# A nanobody against the toxin YoeB

A phenylalanine in a loop of YoeB, a toxin from the Parcubacteria group, offered its ring to a nanobody, on a site otherwise rich in lysine and arginine. Every structure and outcome described here reflects a computer model's picture of the interface, and none was measured at the bench.

The target sequence, possibly a single domain of the protein: MYTLSPTRRYVDAAKKFNEKTKEKLKAQHELLAENPFHPSLRTKPLKGKLRGIFSFRIGRDRRGLFAINTQDKIIELLRLDWRSRIYQ

The starting nanobody: QVQLVESGGGLVQAGGSLRLSCAASGSSSSSLMWGWYRQAPGKQRDFLAVITSNGITYYADSVKGRFTISRDNAKNTAYLQMNSLKVEDTAVYYCAARDADDPEADYWGQGTQVTVSS

The predicted pose of the binder on its target:
Amino acid sequence: MYTLSPTRRYVDAAKKFNEKTKEKLKAQHELLAENPFHPSLRTKPLKGKLRGIFSFRIGRDRRGLFAINTQDKIIELLRLDWRSRIYQ
Amino acid sequence: QVQLVESGGGLVQAGGSLRLSCAASGSSSSSLMWGWYRQAPGKQRDFLAVITSNGITYYADSVKGRFTISRDNAKNTAYLQMNSLKVEDTAVYYCAARDADDPEADYWGQGTQVTVSS
């Protein structure tokens, strides 16, 4: 299993979610720790200055960004935001 | 739009091997991240393997050492080499592609049946 290592920015964004979205985020964190490419995550690669970073889905309208350290089995949780903003 | 077509499925005895192919058409494949998944009847679709556009691979623990994902950008194709097949590998196998140039697009193939008999 992977260890999830959130940034301060990630934690601060997660605190602003309502309870329904926090429950969805908890479910997605469990999948990430098990397998960052689980189909329910809809993991996608990013490009440009975010090259080497991946996104995952929380509900319809939220996304999280993460990086994978396969050697140490660590997922670095970087950002959470609306899907319309997260790739900018 | 990208269209994905899987091939290479079939019936094989336990301990045997198969090679699956997934051909992409419609647009450039050089930015694609390819994935292989499978779904047995009554079960959720499971992750098997991913290969990034720059060739970095990730595997599910259940298939690591038995399955190998690869890509051929000249042919717009990804492959899944499956060795030491077991009856529990019986499933419909799906190719997926994710495009860094279109991060909201999900591309899936129609699936190819793999049946492993004892």
């Amino acid at each position: 299993m992977y260890t999830l290592s959130p940034t301060r920015r990630y934690v601060d964004a997660a605190k602003k979610f309502n309870e329904k979205t926090k429950e969805k985020l908890k479910a997605q964190h469990e999948l990430l720790a098990e397998n960052p490419f689980h189909p329910s995550l809809r993991t996608k690669p990013l490009k440009g200055k975010l090259r080497g970073i991946f996104s995952f889905r929380i509900g319809r309208d939220r996304r999280g960004l993460f990086a994978i350290n396969t050697q140490d089995k660590i997922i670095e949780l970087l950002r959470l935001d609306w899907r319309s903003r997260i790739y900018q | 739009q990208v269209q994905l077509v899987e091939s290479g499925g079939g019936l094989v005895q336990a301990g045997g091997s198969l090679r699956l192919s997934c051909a992409a058409s419609g647009s450039s494949s050089s930015s694609l991240m390819w994935g292989w998944y499978r779904q047995a009847p009554g079960k959720q679709r499971d992750f098997l393997a991913v290969i990034t556009s720059n060739g970095i691979t990730y595997y599910a623990d259940s298939v690591k050492g038995r399955f190998t994902i690869s890509r051929d950008n000249a042919k717009n194709t990804a492959y899944l080499q499956m060795n030491s097949l077991k009856v529990e590998d019986t499933a419909v196998y799906y190719c997926a592609a994710r495009d860094a140039d279109d991060p909201e697009a999900d591309y899936w193939g129609q699936g190819t049946q793999v049946t492993v008999s004892s």

Residues are numbered sequentially along each chain, without an antibody numbering scheme. The phenylalanine was the target's F37, surrounded by the binder's M33, F47, V50 and Y58, with a hydrogen bond from the binder's Y37 to its backbone. The binder's CDR3 lay along the target loop from R42 to K47. Every swap was made in the binder, and each variant was compared with the working design, the best up to that point.

## E104M and D106I

With E104M and D106I made together, predicted binding was severely compromised. In CDR3, E104 had formed a salt bridge with the target's R63, and D106 with its R42. The variant could not be placed reliably. Hydrophobic side chains probably left these arginines without partners, although the two effects could not be separated.

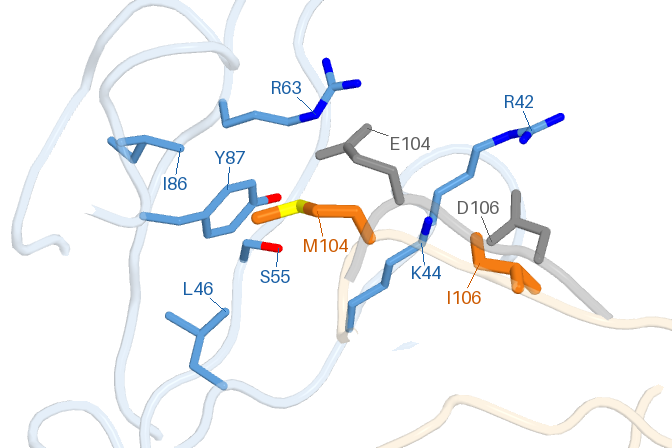
E104M and D106I laid onto the earlier pose near target R42 and R63, with old side chains gray, new ones orange and target residues blue. Only one of the repeated predictions is pictured each time, with dashes for its possible hydrogen bonds; some don't hold up in repeat predictions, and the text doesn't count them.

## N54D and P103L

N54D with P103L was a predicted gain for binding. Position 54, in CDR2, only grazed the target's R51 before and after. In CDR3, leucine kept proline's backbone hydrogen bond to target K44 and its contact with Y87, and also reached L46. Extra hydrophobic contact was a plausible cause, though this variant did not isolate it. Both swaps entered the working design.

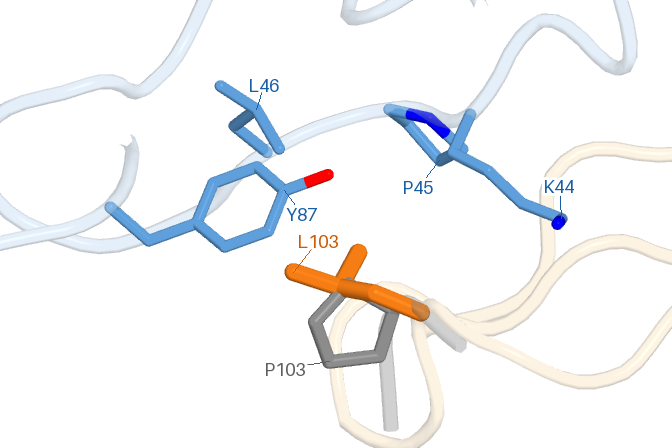
P103L beside target K44, P45, L46 and Y87.

## Y58V

With Y58V, recognition of the target was expected to deteriorate. The CDR2 tyrosine had rested against the target's F37, F54, I68 and T70, whereas valine reached only F37. Farther away, the binder's D106 lost a salt bridge to target K44. Valine was apparently too short to cover this largely hydrophobic patch.

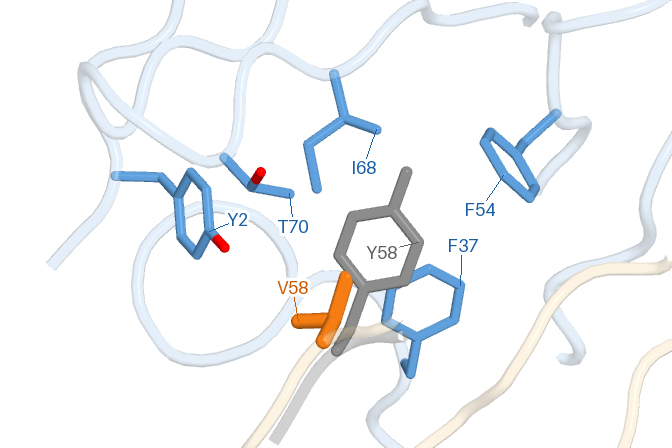
Y58V with target F37, F54, I68 and T70.

## Y58E

If Y58E were made, binding would probably be badly compromised. The tyrosine's contacts from target F37 to T70 gave way to an uncertain pose. Burying a carboxylate against nonpolar side chains is costly, which could explain the result even on so basic a site.

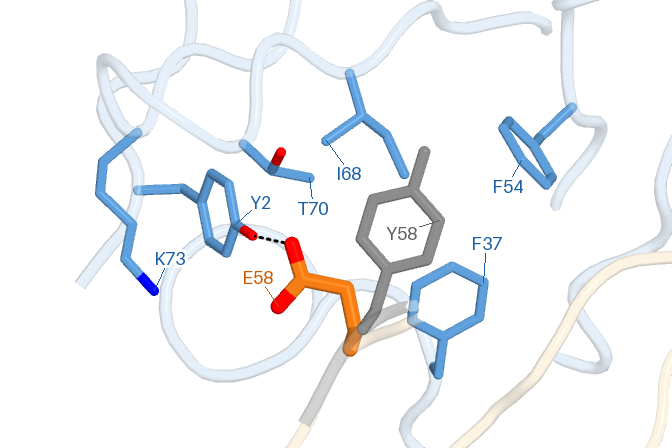
Y58E among target F37, F54, I68, T70 and K73.

## Y58R and R98Q

Y58R with R98Q was a large loss for computed binding. The first swap put a charge where the ring had been. The second removed a CDR3 arginine that had hydrogen-bonded to the backbone of target T43 and leaned on K44. No dependable pose emerged, and neither swap could be blamed alone.

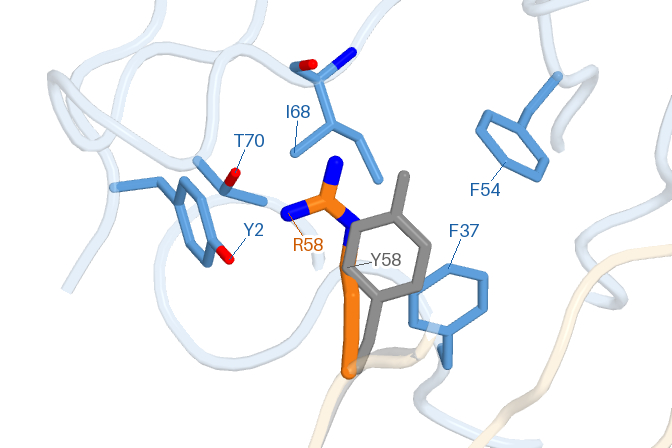
Y58R laid onto the earlier pose near target F37, F54, I68 and T70.

## D54E and A105N

With D54E and A105N, modelled recognition improved. Aspartate had only brushed the target's R51, but the longer glutamate formed a salt bridge with it. Position 105, in CDR3, stayed in marginal contact with target K44. The new ion pair may have helped, but the gain belonged to the swaps jointly, and both were carried forward.

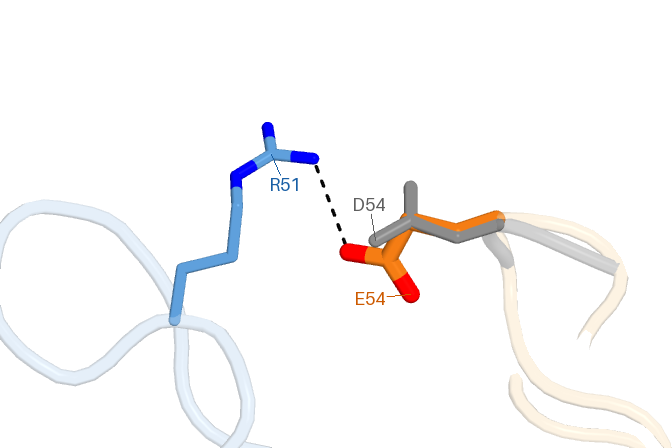
D54E beside target R51.

## R98M, D101E and D102A

If R98M, D101E and D102A were combined in CDR3, binding would probably be greatly compromised. Methionine lost arginine's hold on target T43 and K44, merely skimming T43 and P45. Glutamate kept the salt bridge to target K47 but not the close packing, and position 102 still hardly met K44.

Although the binder's N105 gained a backbone hydrogen bond to K44, its L103 lost one and left target L46, while its A100 left target P45. The loop seemed to have shifted, with no single swap identifiable as the cause.

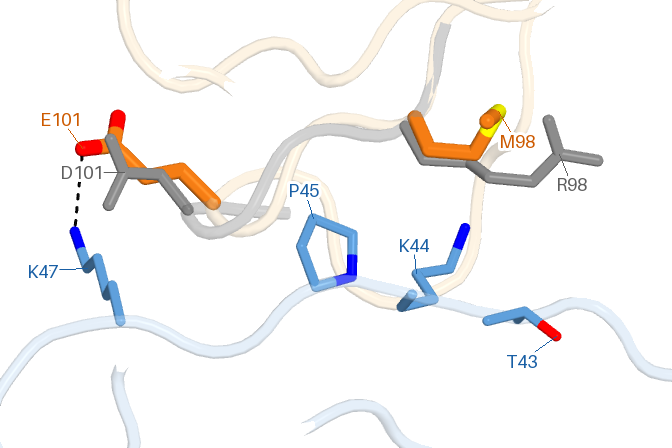
R98M and D101E with target T43, K44, P45 and K47.

## E54Y and E104D

E54Y with E104D was a heavy predicted loss for binding. In the working design, E54 had paired with the target's R51, and E104 with its R63 and R83. One acid was removed and the other shortened, and the model found no convincing arrangement. Either swap could have been responsible.

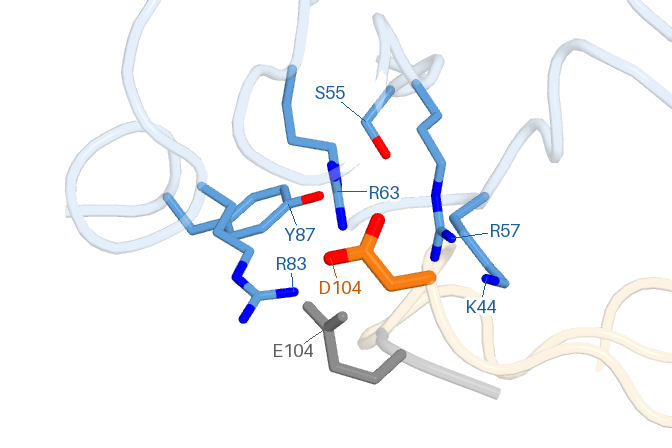
E104D laid onto the earlier pose near target R63, R83 and Y87.

## E104D

With E104D alone, predicted recognition deteriorated sharply. Aspartate lost the salt bridges to target R63 and R83 and made only glancing contact with R42, K44 and R83. The binder's L103 also slipped off target L46, though N105 gained a backbone hydrogen bond to K44. Since the charge was unchanged, the position evidently needed glutamate's extra methylene to reach the arginines.

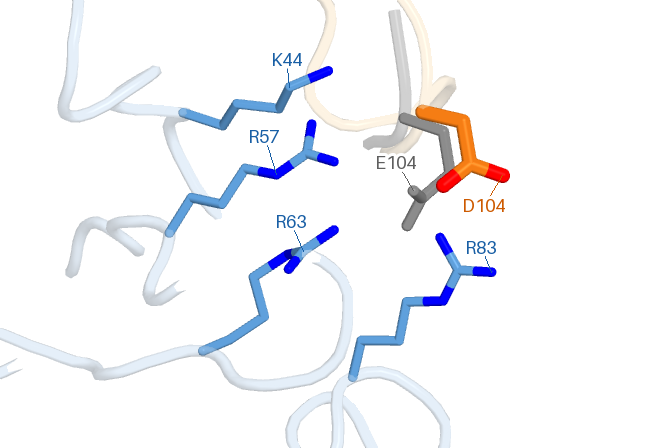
E104D with target K44, R57, R63 and R83.

## D102T

If D102T were made, binding would probably be severely compromised. This CDR3 aspartate had scarcely touched the target's K44, yet the variant had no trustworthy pose. The contacts did not explain this. The aspartate may have supported the loop's shape or its attraction to the basic surface.

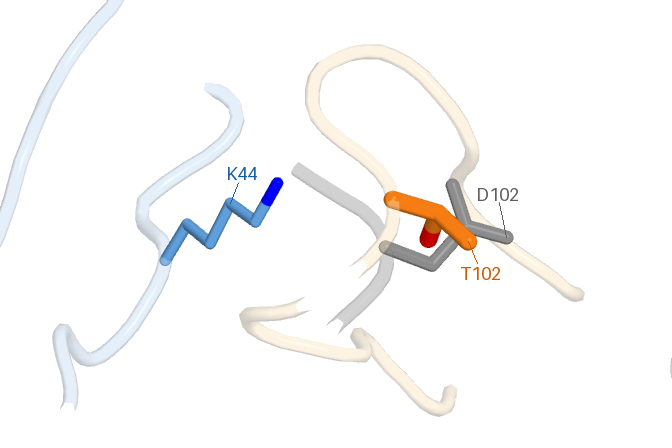
D102T near target K44.

## Y58F, L103A and D106N

Y58F, L103A and D106N together were a major loss for modelled binding. They removed the hydroxyl from the ring on the target's F37 patch, most of the side chain against its L46 and Y87, and the charge paired with its K44. The pose was unresolved, so whether phenylalanine alone could replace tyrosine remained open.

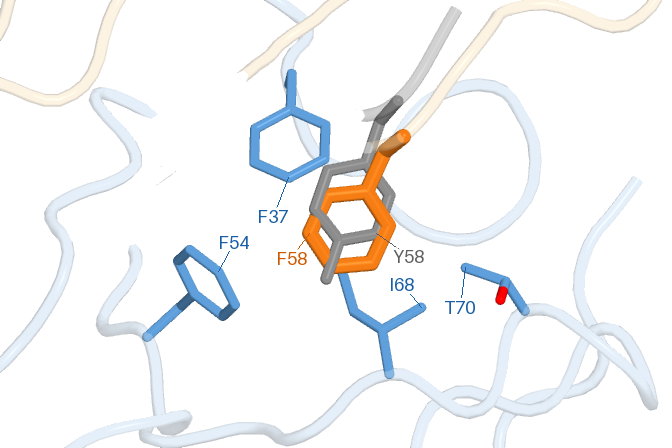
Y58F with target F37, F54, I68 and T70.

## L103P

With L103P, a return to the starting residue, recognition was expected to deteriorate greatly. Proline kept the backbone hydrogen bond to target K44 and the contact with Y87, but missed L46. The binder's A100 met L46 instead, and its E104 hydrogen-bonded to Y87.

Meanwhile, the binder's Y58 left target F54, and salt bridges broke between binder D61 and target K73 and between binder E104 and target R83. This single swap suggested that leucine helped to seat the wider interface.

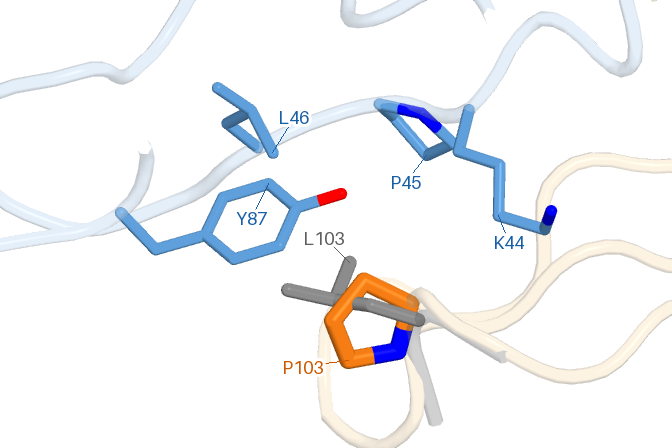
L103P beside target K44, P45, L46 and Y87.

## L103S

If L103S were made, binding would probably be badly compromised. Serine gave up leucine's contacts with target K44, L46 and Y87 and made a backbone hydrogen bond to R57. The binder's R98 came against target R42, but its A100 left P45 and its D106 lost the salt bridge to K44. Like proline, serine appeared unable to span the space between L46 and Y87.

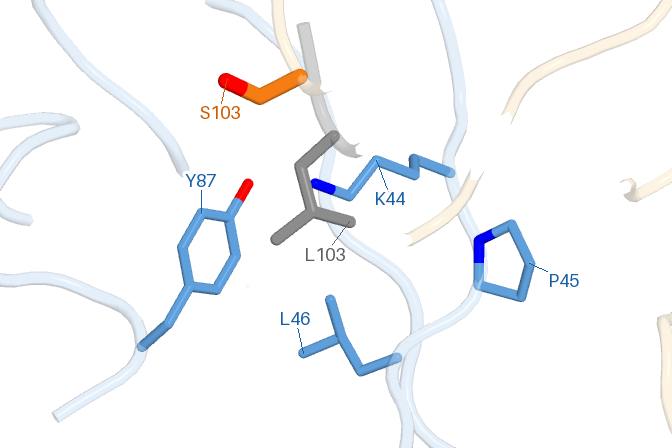
L103S with target K44, P45, L46 and Y87.

## Y58N

Y58N was a large loss for predicted binding. With a small amide replacing the ring against target F37, F54, I68 and T70, the nanobody could not be positioned with confidence. Taken with valine and glutamate, this implied that the patch needed both bulk and a nonpolar face.

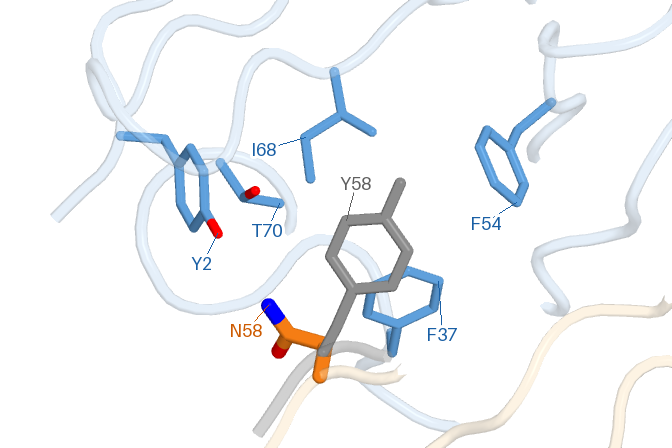
Y58N among target F37, F54, I68 and T70.

## A100L, D101Q and L103M

With A100L, D101Q and L103M, computed recognition deteriorated steeply. In CDR3, A100 had fitted against the target's P45 and K47, D101 had paired with K47, and L103 had lain against L46 and Y87. No reliable pose remained. Crowding, lost charge or a poorer hydrophobic fit could each have contributed.

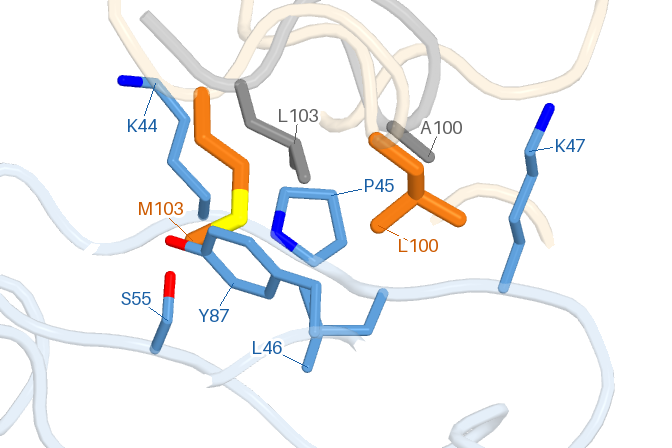
L103M and A100L laid onto the earlier pose near target P45, L46, K47 and Y87.

## R98M

If R98M were made alone, binding would probably be improved. Methionine gave up the hydrogen bond to the backbone of target T43 but stayed against K44. The binder's D102 and N105 gained backbone hydrogen bonds to that lysine, while L103 exchanged its own for packing against it.

Removing a positive charge beside K44 may have let CDR3 settle more comfortably. The earlier loss with R98M therefore seemed to depend on the accompanying D101E, D102A or both. Methionine joined the working design.

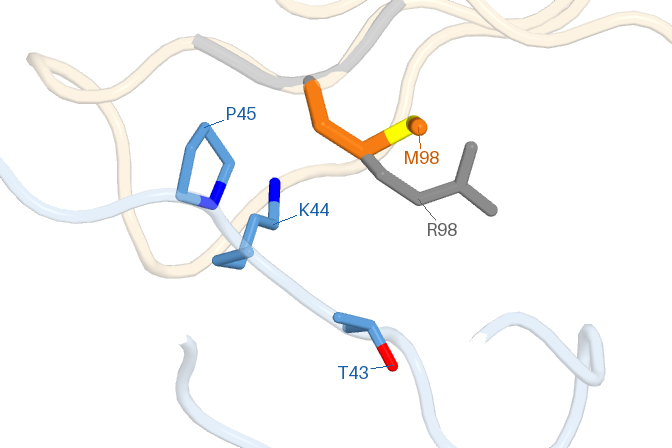
R98M with target T43, K44 and P45.

## W34M, E54D and D101N

W34M, E54D and D101N together were a predicted gain for binding. Position 34, in CDR1, had no lasting target contact with either residue. Aspartate at 54 kept the salt bridge to target R51, and asparagine at 101 replaced the salt bridge to target K47 with a hydrogen bond. The binder's W108 lost contact with target P39. These contacts did not account for the gain, and no swap could take sole credit. All were kept.

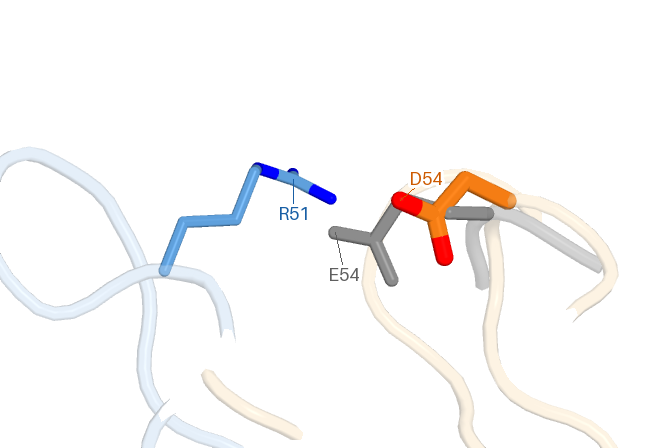
E54D beside target R51.

## The resulting design

This last variant was the best overall, with a confidently modelled interface and far better predicted binding than the start. It carried W34M, N54D, R98M, D101N, P103L and A105N.

Its sequence: QVQLVESGGGLVQAGGSLRLSCAASGSSSSSLMMGWYRQAPGKQRDFLAVITSDGITYYADSVKGRFTISRDNAKNTAYLQMNSLKVEDTAVYYCAAMDANDLENDYWGQGTQVTVSS

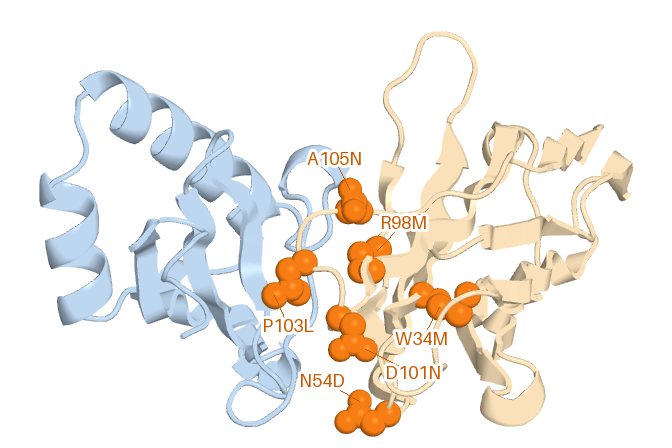
The final complex, with the target pale blue, the binder pale orange and side chains that differ from the start as orange spheres.

## What the target wanted from a binder

The predictions favored a broad aromatic side chain at binder position 58, covering target F37, F54 and I68. Tyrosine outperformed valine, glutamate and asparagine there. The binder's M33, Y37, F47 and V50 completed the enclosure of F37, but were never varied.

In CDR3, they favored leucine at 103 to span target L46 and Y87, glutamate at 104 to reach R63 and R83, and methionine over arginine at 98, beside K44. Aspartate at 102 was preferred to threonine despite little direct contact. Less certain, because they were changed only in combinations, were a small residue at 100, aspartate at 106 facing target R42 and K44, and an acid of either length at 54 facing R51. Position 101 could meet target K47 with a neutral amide.

The changes to avoid, by these predictions, were small or charged residues at 58, proline or serine at 103, and a shorter acid at 104. The site appeared to reward nonpolar bulk on its hydrophobic patches and acids long enough to reach its arginines.